# Editing a minibinder against a LexA family protein

The surface covered by the binder took in a strand near the target's C-terminus and a neighbouring patch rich in leucine. The target was a LexA family protein from Desulfobulbus, possibly a single domain of it, and the binder had 94 residues. All structures and binding outcomes here were computed, not measured.

Target sequence: MQPPTARDIEIIGRPEASAGVAVALAVASVSAGFPSPAEDYIEQALDLNDLLITNPPATFFVRVTGTSMIEAGIHPDDILAVDRSREARHGDIVIAIVNGELTVKELATTPVLRLIPRNSAYEPIVLREHDDFEIIGKVTGLVRRFR

Starting binder: QLPFLDDADPEDYVEIQLFDDDDGGRPSRILRLFRDADGDLFLYDSNTETQLALSRTNGENILRRRTPDGKVYERPFDPSSERLRESMERLLDQ

Modelled complex:
Amino acid sequence: MQPPTARDIEIIGRPEASAGVAVALAVASVSAGFPSPAEDYIEQALDLNDLLITNPPATFFVRVTGTSMIEAGIHPDDILAVDRSREARHGDIVIAIVNGELTVKELATTPVLRLIPRNSAYEPIVLREHDDFEIIGKVTGLVRRFR
Amino acid sequence: QLPFLDDADPEDYVEIQLFDDDDGGRPSRILRLFRDADGDLFLYDSNTETQLALSRTNGENILRRRTPDGKVYERPFDPSSERLRESMERLLDQ
Repeated sequence: MQPPTARDIEIIGRPEASAGVAVALAVASVSAGFPSPAEDYIEQALDLNDLLITNPPATFFVRVTGTSMIEAGIHPDDILAVDRSREARHGDIVIAIVNGELTVKELATTPVLRLIPRNSAYEPIVLREHDDFEIIGKVTGLVRRFR
Repeated sequence: QLPFLDDADPEDYVEIQLFDDDDGGRPSRILRLFRDADGDLFLYDSNTETQLALSRTNGENILRRRTPDGKVYERPFDPSSERLRESMERLLDQ
């Protein structure tokens, strides 16, 4: 019996000028009795949307639907920001297409190319030259709502 | 002193995790934001360990910042505080 066919992720869309996931963060780094200039503080706070979406033309969002990465703290219904312009490296969490199916895994490039689930109930996927796969991009951020 | 995240028990909040290179799949920065029963907005940033509260008291919009050493600074809103509030509300309402 093969396991139930469950999608690991589903594509939500790309960021627009008013991206569906907007992040603003004020960075308060001064506590030593002399606050930093307000101008510097304000600029950092205004730039926090850039932390999640560093390259809007190359960034898209997916929703996690599976459990293959639960031990890395990635849960169903999480929203992942994926940057297609970033070169994926060993240890990165990536989005890949394997045999036509989208998945989120950890990339391992040594000793052999593999996609590693962060869930001991799943097996690594070894990627061979003739296999049908593509590394789509690096996961750069995660948004989770707690209910 | 103002109660911030340590005294809050939110049932509904948003967490944002950012990932850097070479972290082995662990987040390098965590941001948490929520709204309390009075409508005040709270933001925590793991990198600065700073807690922000955006509140409206007696018709006045106040930004309060608690630093890791426990000191609290407050000031009236400016345009950047208003943009922050609007962004947090969008995330919390989505």

At the outset, the binder's first strand paired with the target's through backbone hydrogen bonds to T140, L142, R144 and F146. Each candidate carried one binder edit and was compared with the baseline, the best design up to that point.

## L92Q

Candidate L92Q showed a loss in predicted affinity. Near the end of the binder's helix, L92 had made a backbone hydrogen bond to target R145. Glutamine held no steady contact, the pose shifted, and binder L91 also lost its bond to R145. Since glutamine has the same backbone, the leucine side chain may have helped to position this end of the helix.

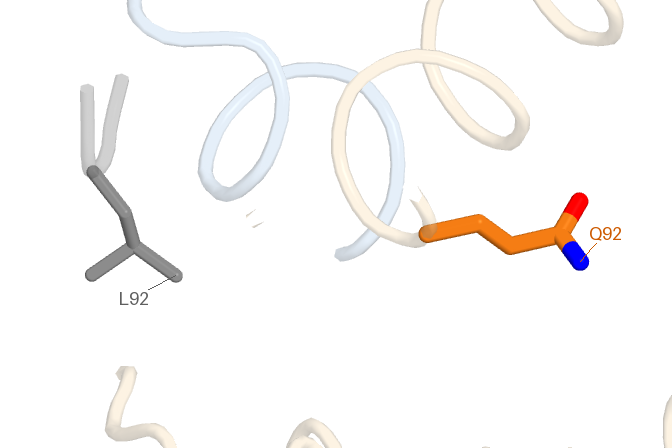
L92Q, with the old binder overlaid on the new pose, the old side chain gray, the new one orange, and no target residue (otherwise blue) near enough to draw. These views use one predicted model apiece and draw its polar contacts as dashes; some don't hold up in repeat predictions, and the text doesn't count them.

## Y13F

The model estimated that Y13F boosted binding. In the binder's first strand, both rings lay against target F146 and kept the backbone bond to it. Next door, binder D12 gained a salt bridge with target R145, although binder L91 lost its bond to that arginine. Removing the hydroxyl perhaps suited the nonpolar neighbour. This candidate became the baseline.

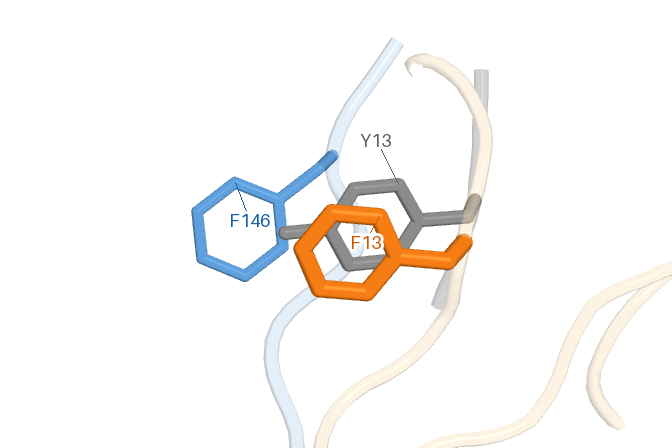
Y13F beside target F146.

## L91Y

With L91Y, the modelled bond with the target was stronger than in the baseline. This helix leucine had rested on target A24, L25 and A26. In a shifted pose, tyrosine reached L25, L48, N49, L52 and V143, and hydrogen-bonded to N49. A ring with a polar tip plausibly suited a hydrophobic patch bordered by asparagine.

Elsewhere, binder I16 left target V143, while binder L33, L43 and T50 met target L48, I42 and Y41, respectively. The edit was carried forward alongside Y13F.

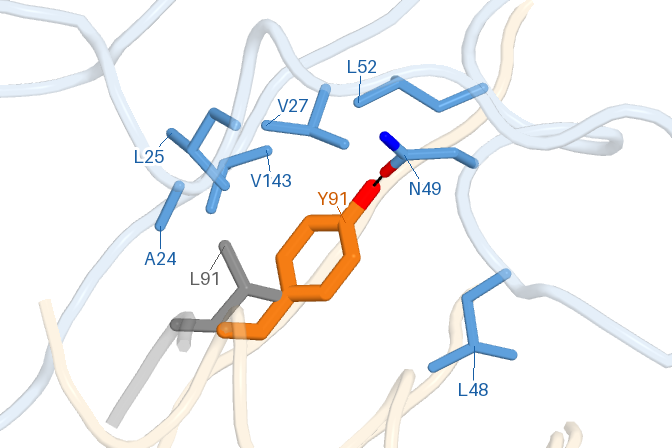
L91Y among target A24, L25, V27, L48, N49, L52 and V143.

## F13T

For predicted binding, F13T was harmful. Threonine still touched target F146 and kept the backbone bond, but the bridge from binder D12 to target R145 disappeared, as did contacts with target I42 and Y41. Binder D78 also came close to the like-charged target E43. A small polar side chain probably supported this end of the strand less well than a ring.

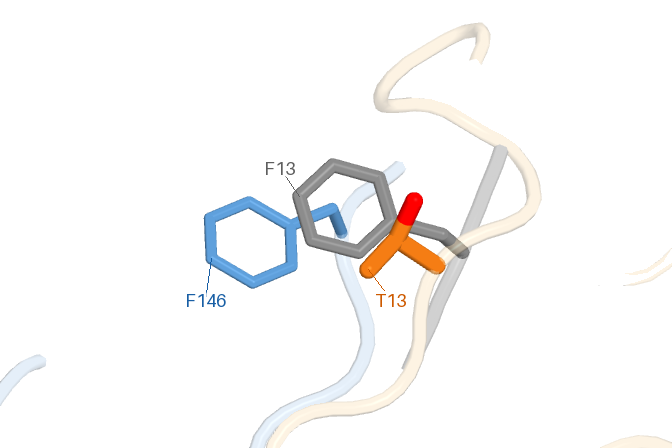
F13T next to target F146.

## F13W

When F13W was introduced into the baseline, computed binding held roughly steady. Tryptophan preserved both the packing and the backbone bond with target F146, and only the contact of binder T50 with target Y41 was lost. There seemed to be room for a larger ring but no reward for it, so F13 stayed.

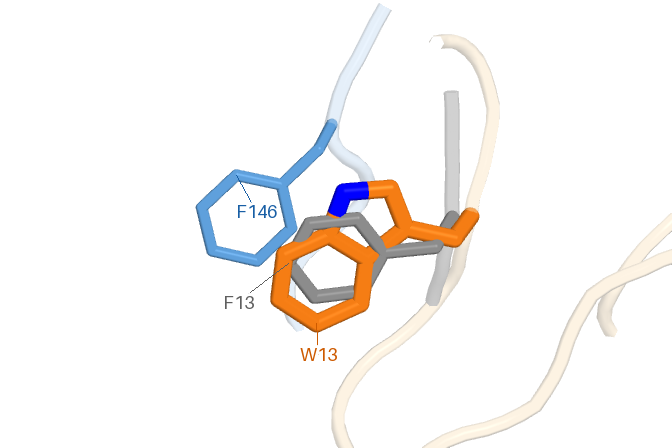
F13W with target F146.

## D12Q

D12Q brought a drop in predicted affinity. The aspartate, in the loop before the binder's first strand, had formed a salt bridge with target R145, whereas neutral glutamine only grazed target F146. Binder Y91 gained a backbone bond to R145, but contacts with target Y41, I42 and E43 fell away. The negative charge likely mattered beside this arginine-rich end of the target.

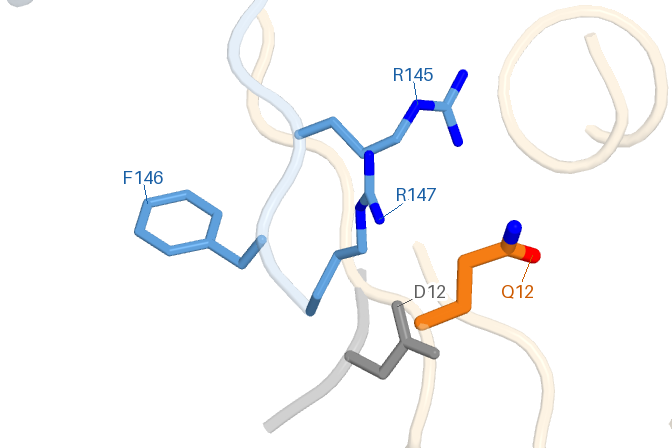
D12Q near target R145, F146 and R147.

## E11Q

By the model's estimate, E11Q left binding essentially unchanged. One step earlier in the same binder loop, glutamate had only brushed target F146 and R147, and glutamine did likewise. This charge had no salt bridge to lose and appeared dispensable. The baseline was kept.

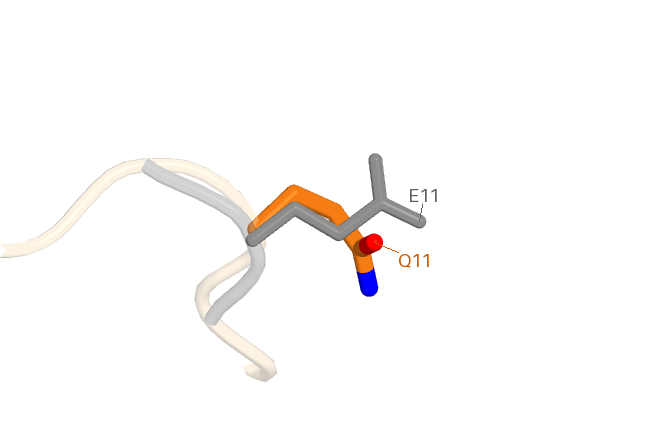
E11Q, with no target residue near enough to draw.

## E11L

In the E11L candidate, the predicted bond was about as strong as in the baseline. Leucine, like glutamate, made only glancing contact with target F146 and R147. Charged, neutral polar and hydrophobic side chains had now fared alike, suggesting that binder position 11 lay at the fringe of the interface. E11 was retained.

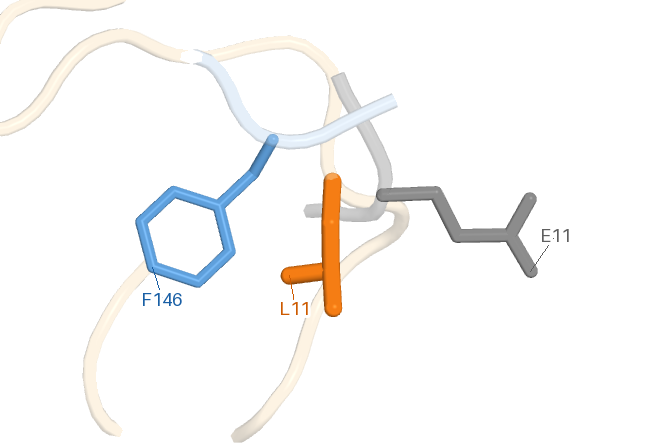
E11L alongside target F146.

## G24H

For modelled binding, G24H was of little consequence. In the loop after the binder's first strand, glycine and histidine each skimmed target G91. Binder D23 gained a salt bridge with target K138 but also approached the negatively charged target D92, while binder F19 and L33 lost touch with target V139 and L48, respectively. These changes may have cancelled out, and the edit was not kept.

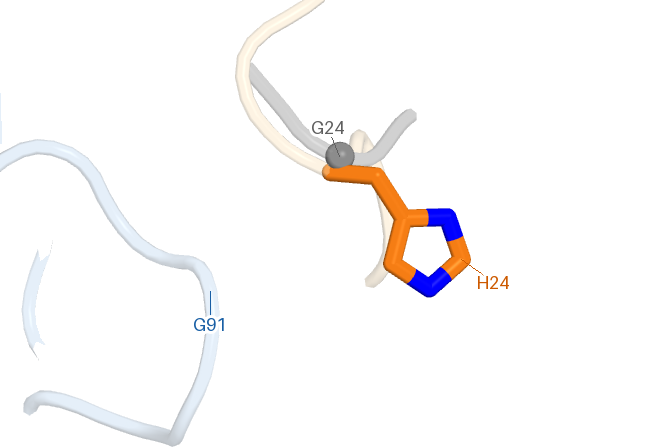
G24H near target G91.

## F13A

When F13A entered the baseline, predicted binding declined. Alanine retained the backbone bond and some contact with target F146. However, binder D12 and V14 both lost their hold on target R145, and binder L43 left target I42. Both small residues tried at position 13 had now cost the D12 bridge, which suggested that a bulky ring helped to seat its neighbours.

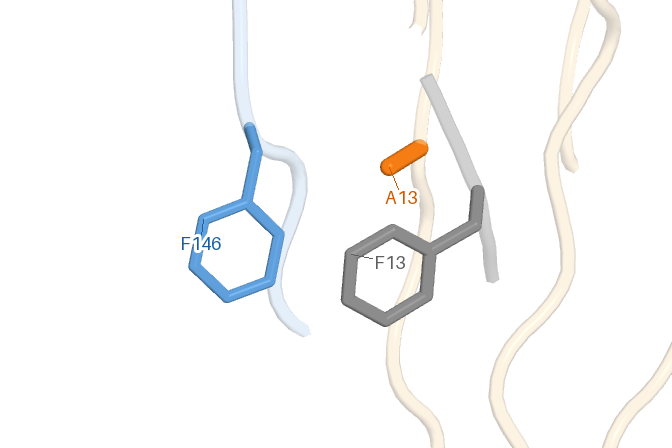
F13A beside target F146.

## L84Y

Candidate L84Y suffered a large loss in predicted affinity. From the binder's helix, leucine had nestled against target E43 and L48. Tyrosine lay against target A45 and L46 instead, and the pose shifted. Binder I16 gained contacts, but binder L43, T50 and R83 lost theirs with target I42, Y41 and L46, respectively. The ring was probably too bulky for the space that leucine had filled.

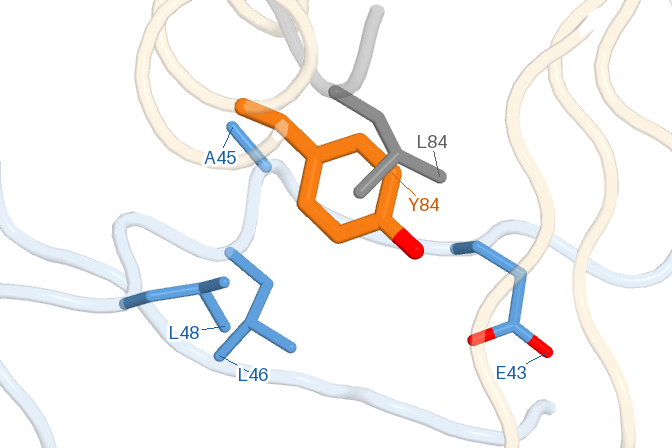
L84Y among target E43, A45, L46 and L48.

## F19D

The model estimated that F19D diminished binding. In the binder's first strand, phenylalanine had spread across target V139, T140, G141 and L142. Aspartate kept its packing and backbone bond with T140 and added a salt bridge to target K138, but gave up the rest. The charge pair apparently could not repay the loss of broad nonpolar contact.

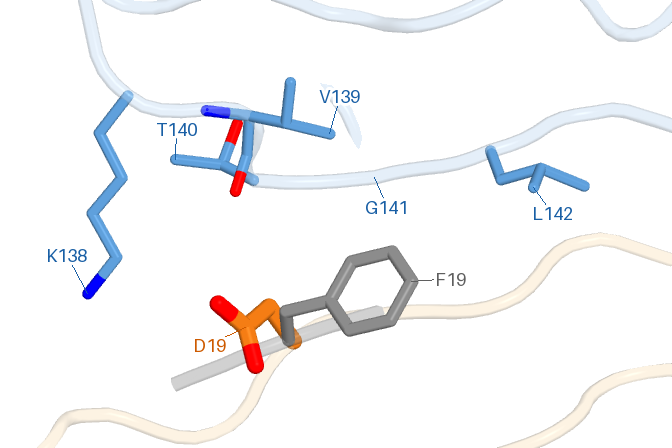
F19D with target K138, V139, T140, G141 and L142.

## L18A

With L18A, the computed bond was far weaker than in the baseline. This leucine in the binder's first strand had pressed against target L51 and L52, while alanine reached only L51. The pose shifted and binder I16 moved onto target L48, L52 and V143, but binder L43 left target I42, and binder L52 and R65 left target E43. Shortening the side chain likely removed a hydrophobic anchor that set the binder's orientation.

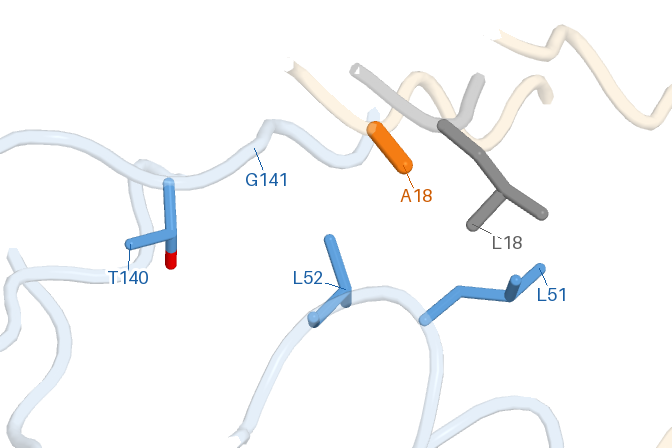
L18A near target L51, L52, T140 and G141.

## F19Y

For predicted binding, F19Y made little difference. Tyrosine kept the backbone bond to target T140 and covered target V139 through G141, though it no longer lay against L142. Set beside the aspartate result, this suggested that the ring was what counted and that a hydroxyl was tolerated. F19 remained in the baseline.

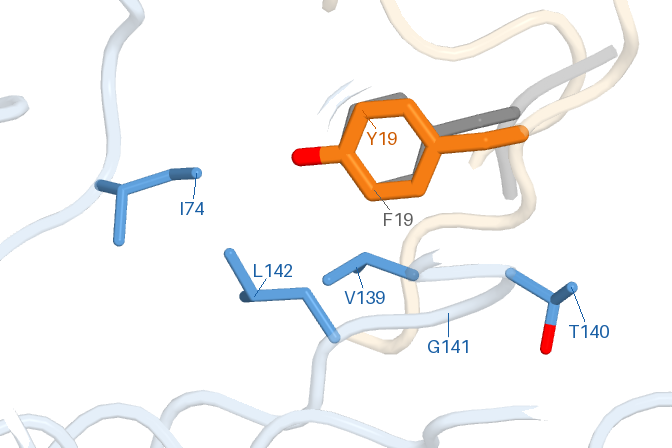
F19Y among target I74, V139, T140, G141 and L142.

## D45Y

Once D45Y was introduced, modelled binding fell. Aspartate, in the binder's third strand, had leaned on target I42, but tyrosine found no lasting contact. The pose shifted, bringing new contacts between the binder's helix and target L46 and D47, while binder L43 left target I42 and binder T50 and R65 left target Y41. The larger side chain may have crowded the binder's sheet away from this patch.

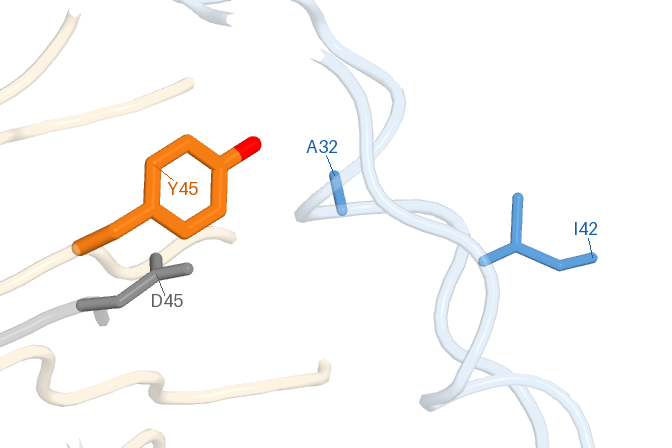
D45Y near target A32 and I42.

## What this target wants from a binder

The best design carried Y13F and L91Y. It was predicted to bind far better than the starting binder, with a confidently modelled interface.

Final binder: QLPFLDDADPEDFVEIQLFDDDDGGRPSRILRLFRDADGDLFLYDSNTETQLALSRTNGENILRRRTPDGKVYERPFDPSSERLRESMERYLDQ

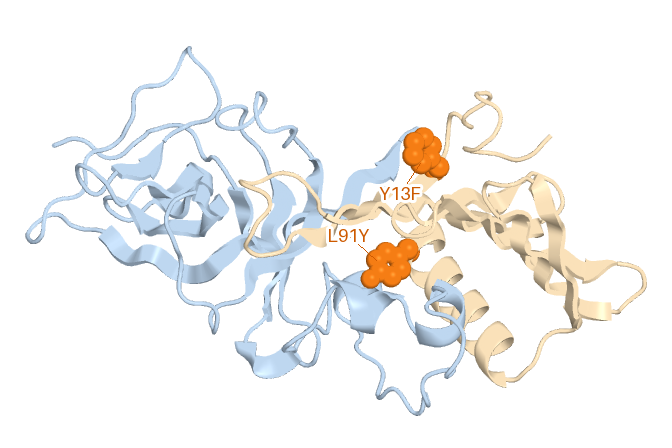
The final complex, with the target pale blue, the binder pale orange and side chains that differ from the start as orange spheres.

The predictions favored a binder strand paired with target T140 through F146. Along it, they favored phenylalanine or tryptophan at binder position 13 against target F146, leucine at 18 against target L51 and L52, and phenylalanine or tyrosine at 19 across the target strand. Aspartates flanked this stretch, with binder D12 bridging to target R145 and the unedited D21 to target R86 and K138.

On the binder's helix, they favored leucine at 84 and 92, and tyrosine at 91, where it met the target's leucines and N49. The binder's sheet also covered target Y41, I42 and E43, a footing that many of the poorer candidates partly lost.

The predictions argued against shrinking binder positions 13 or 18, neutralizing D12, trading the ring at 19 for aspartate, placing glutamine at 92, or putting tyrosine at 45 or 84. Positions 11 and 24 tolerated the edits tried, without any predicted gain.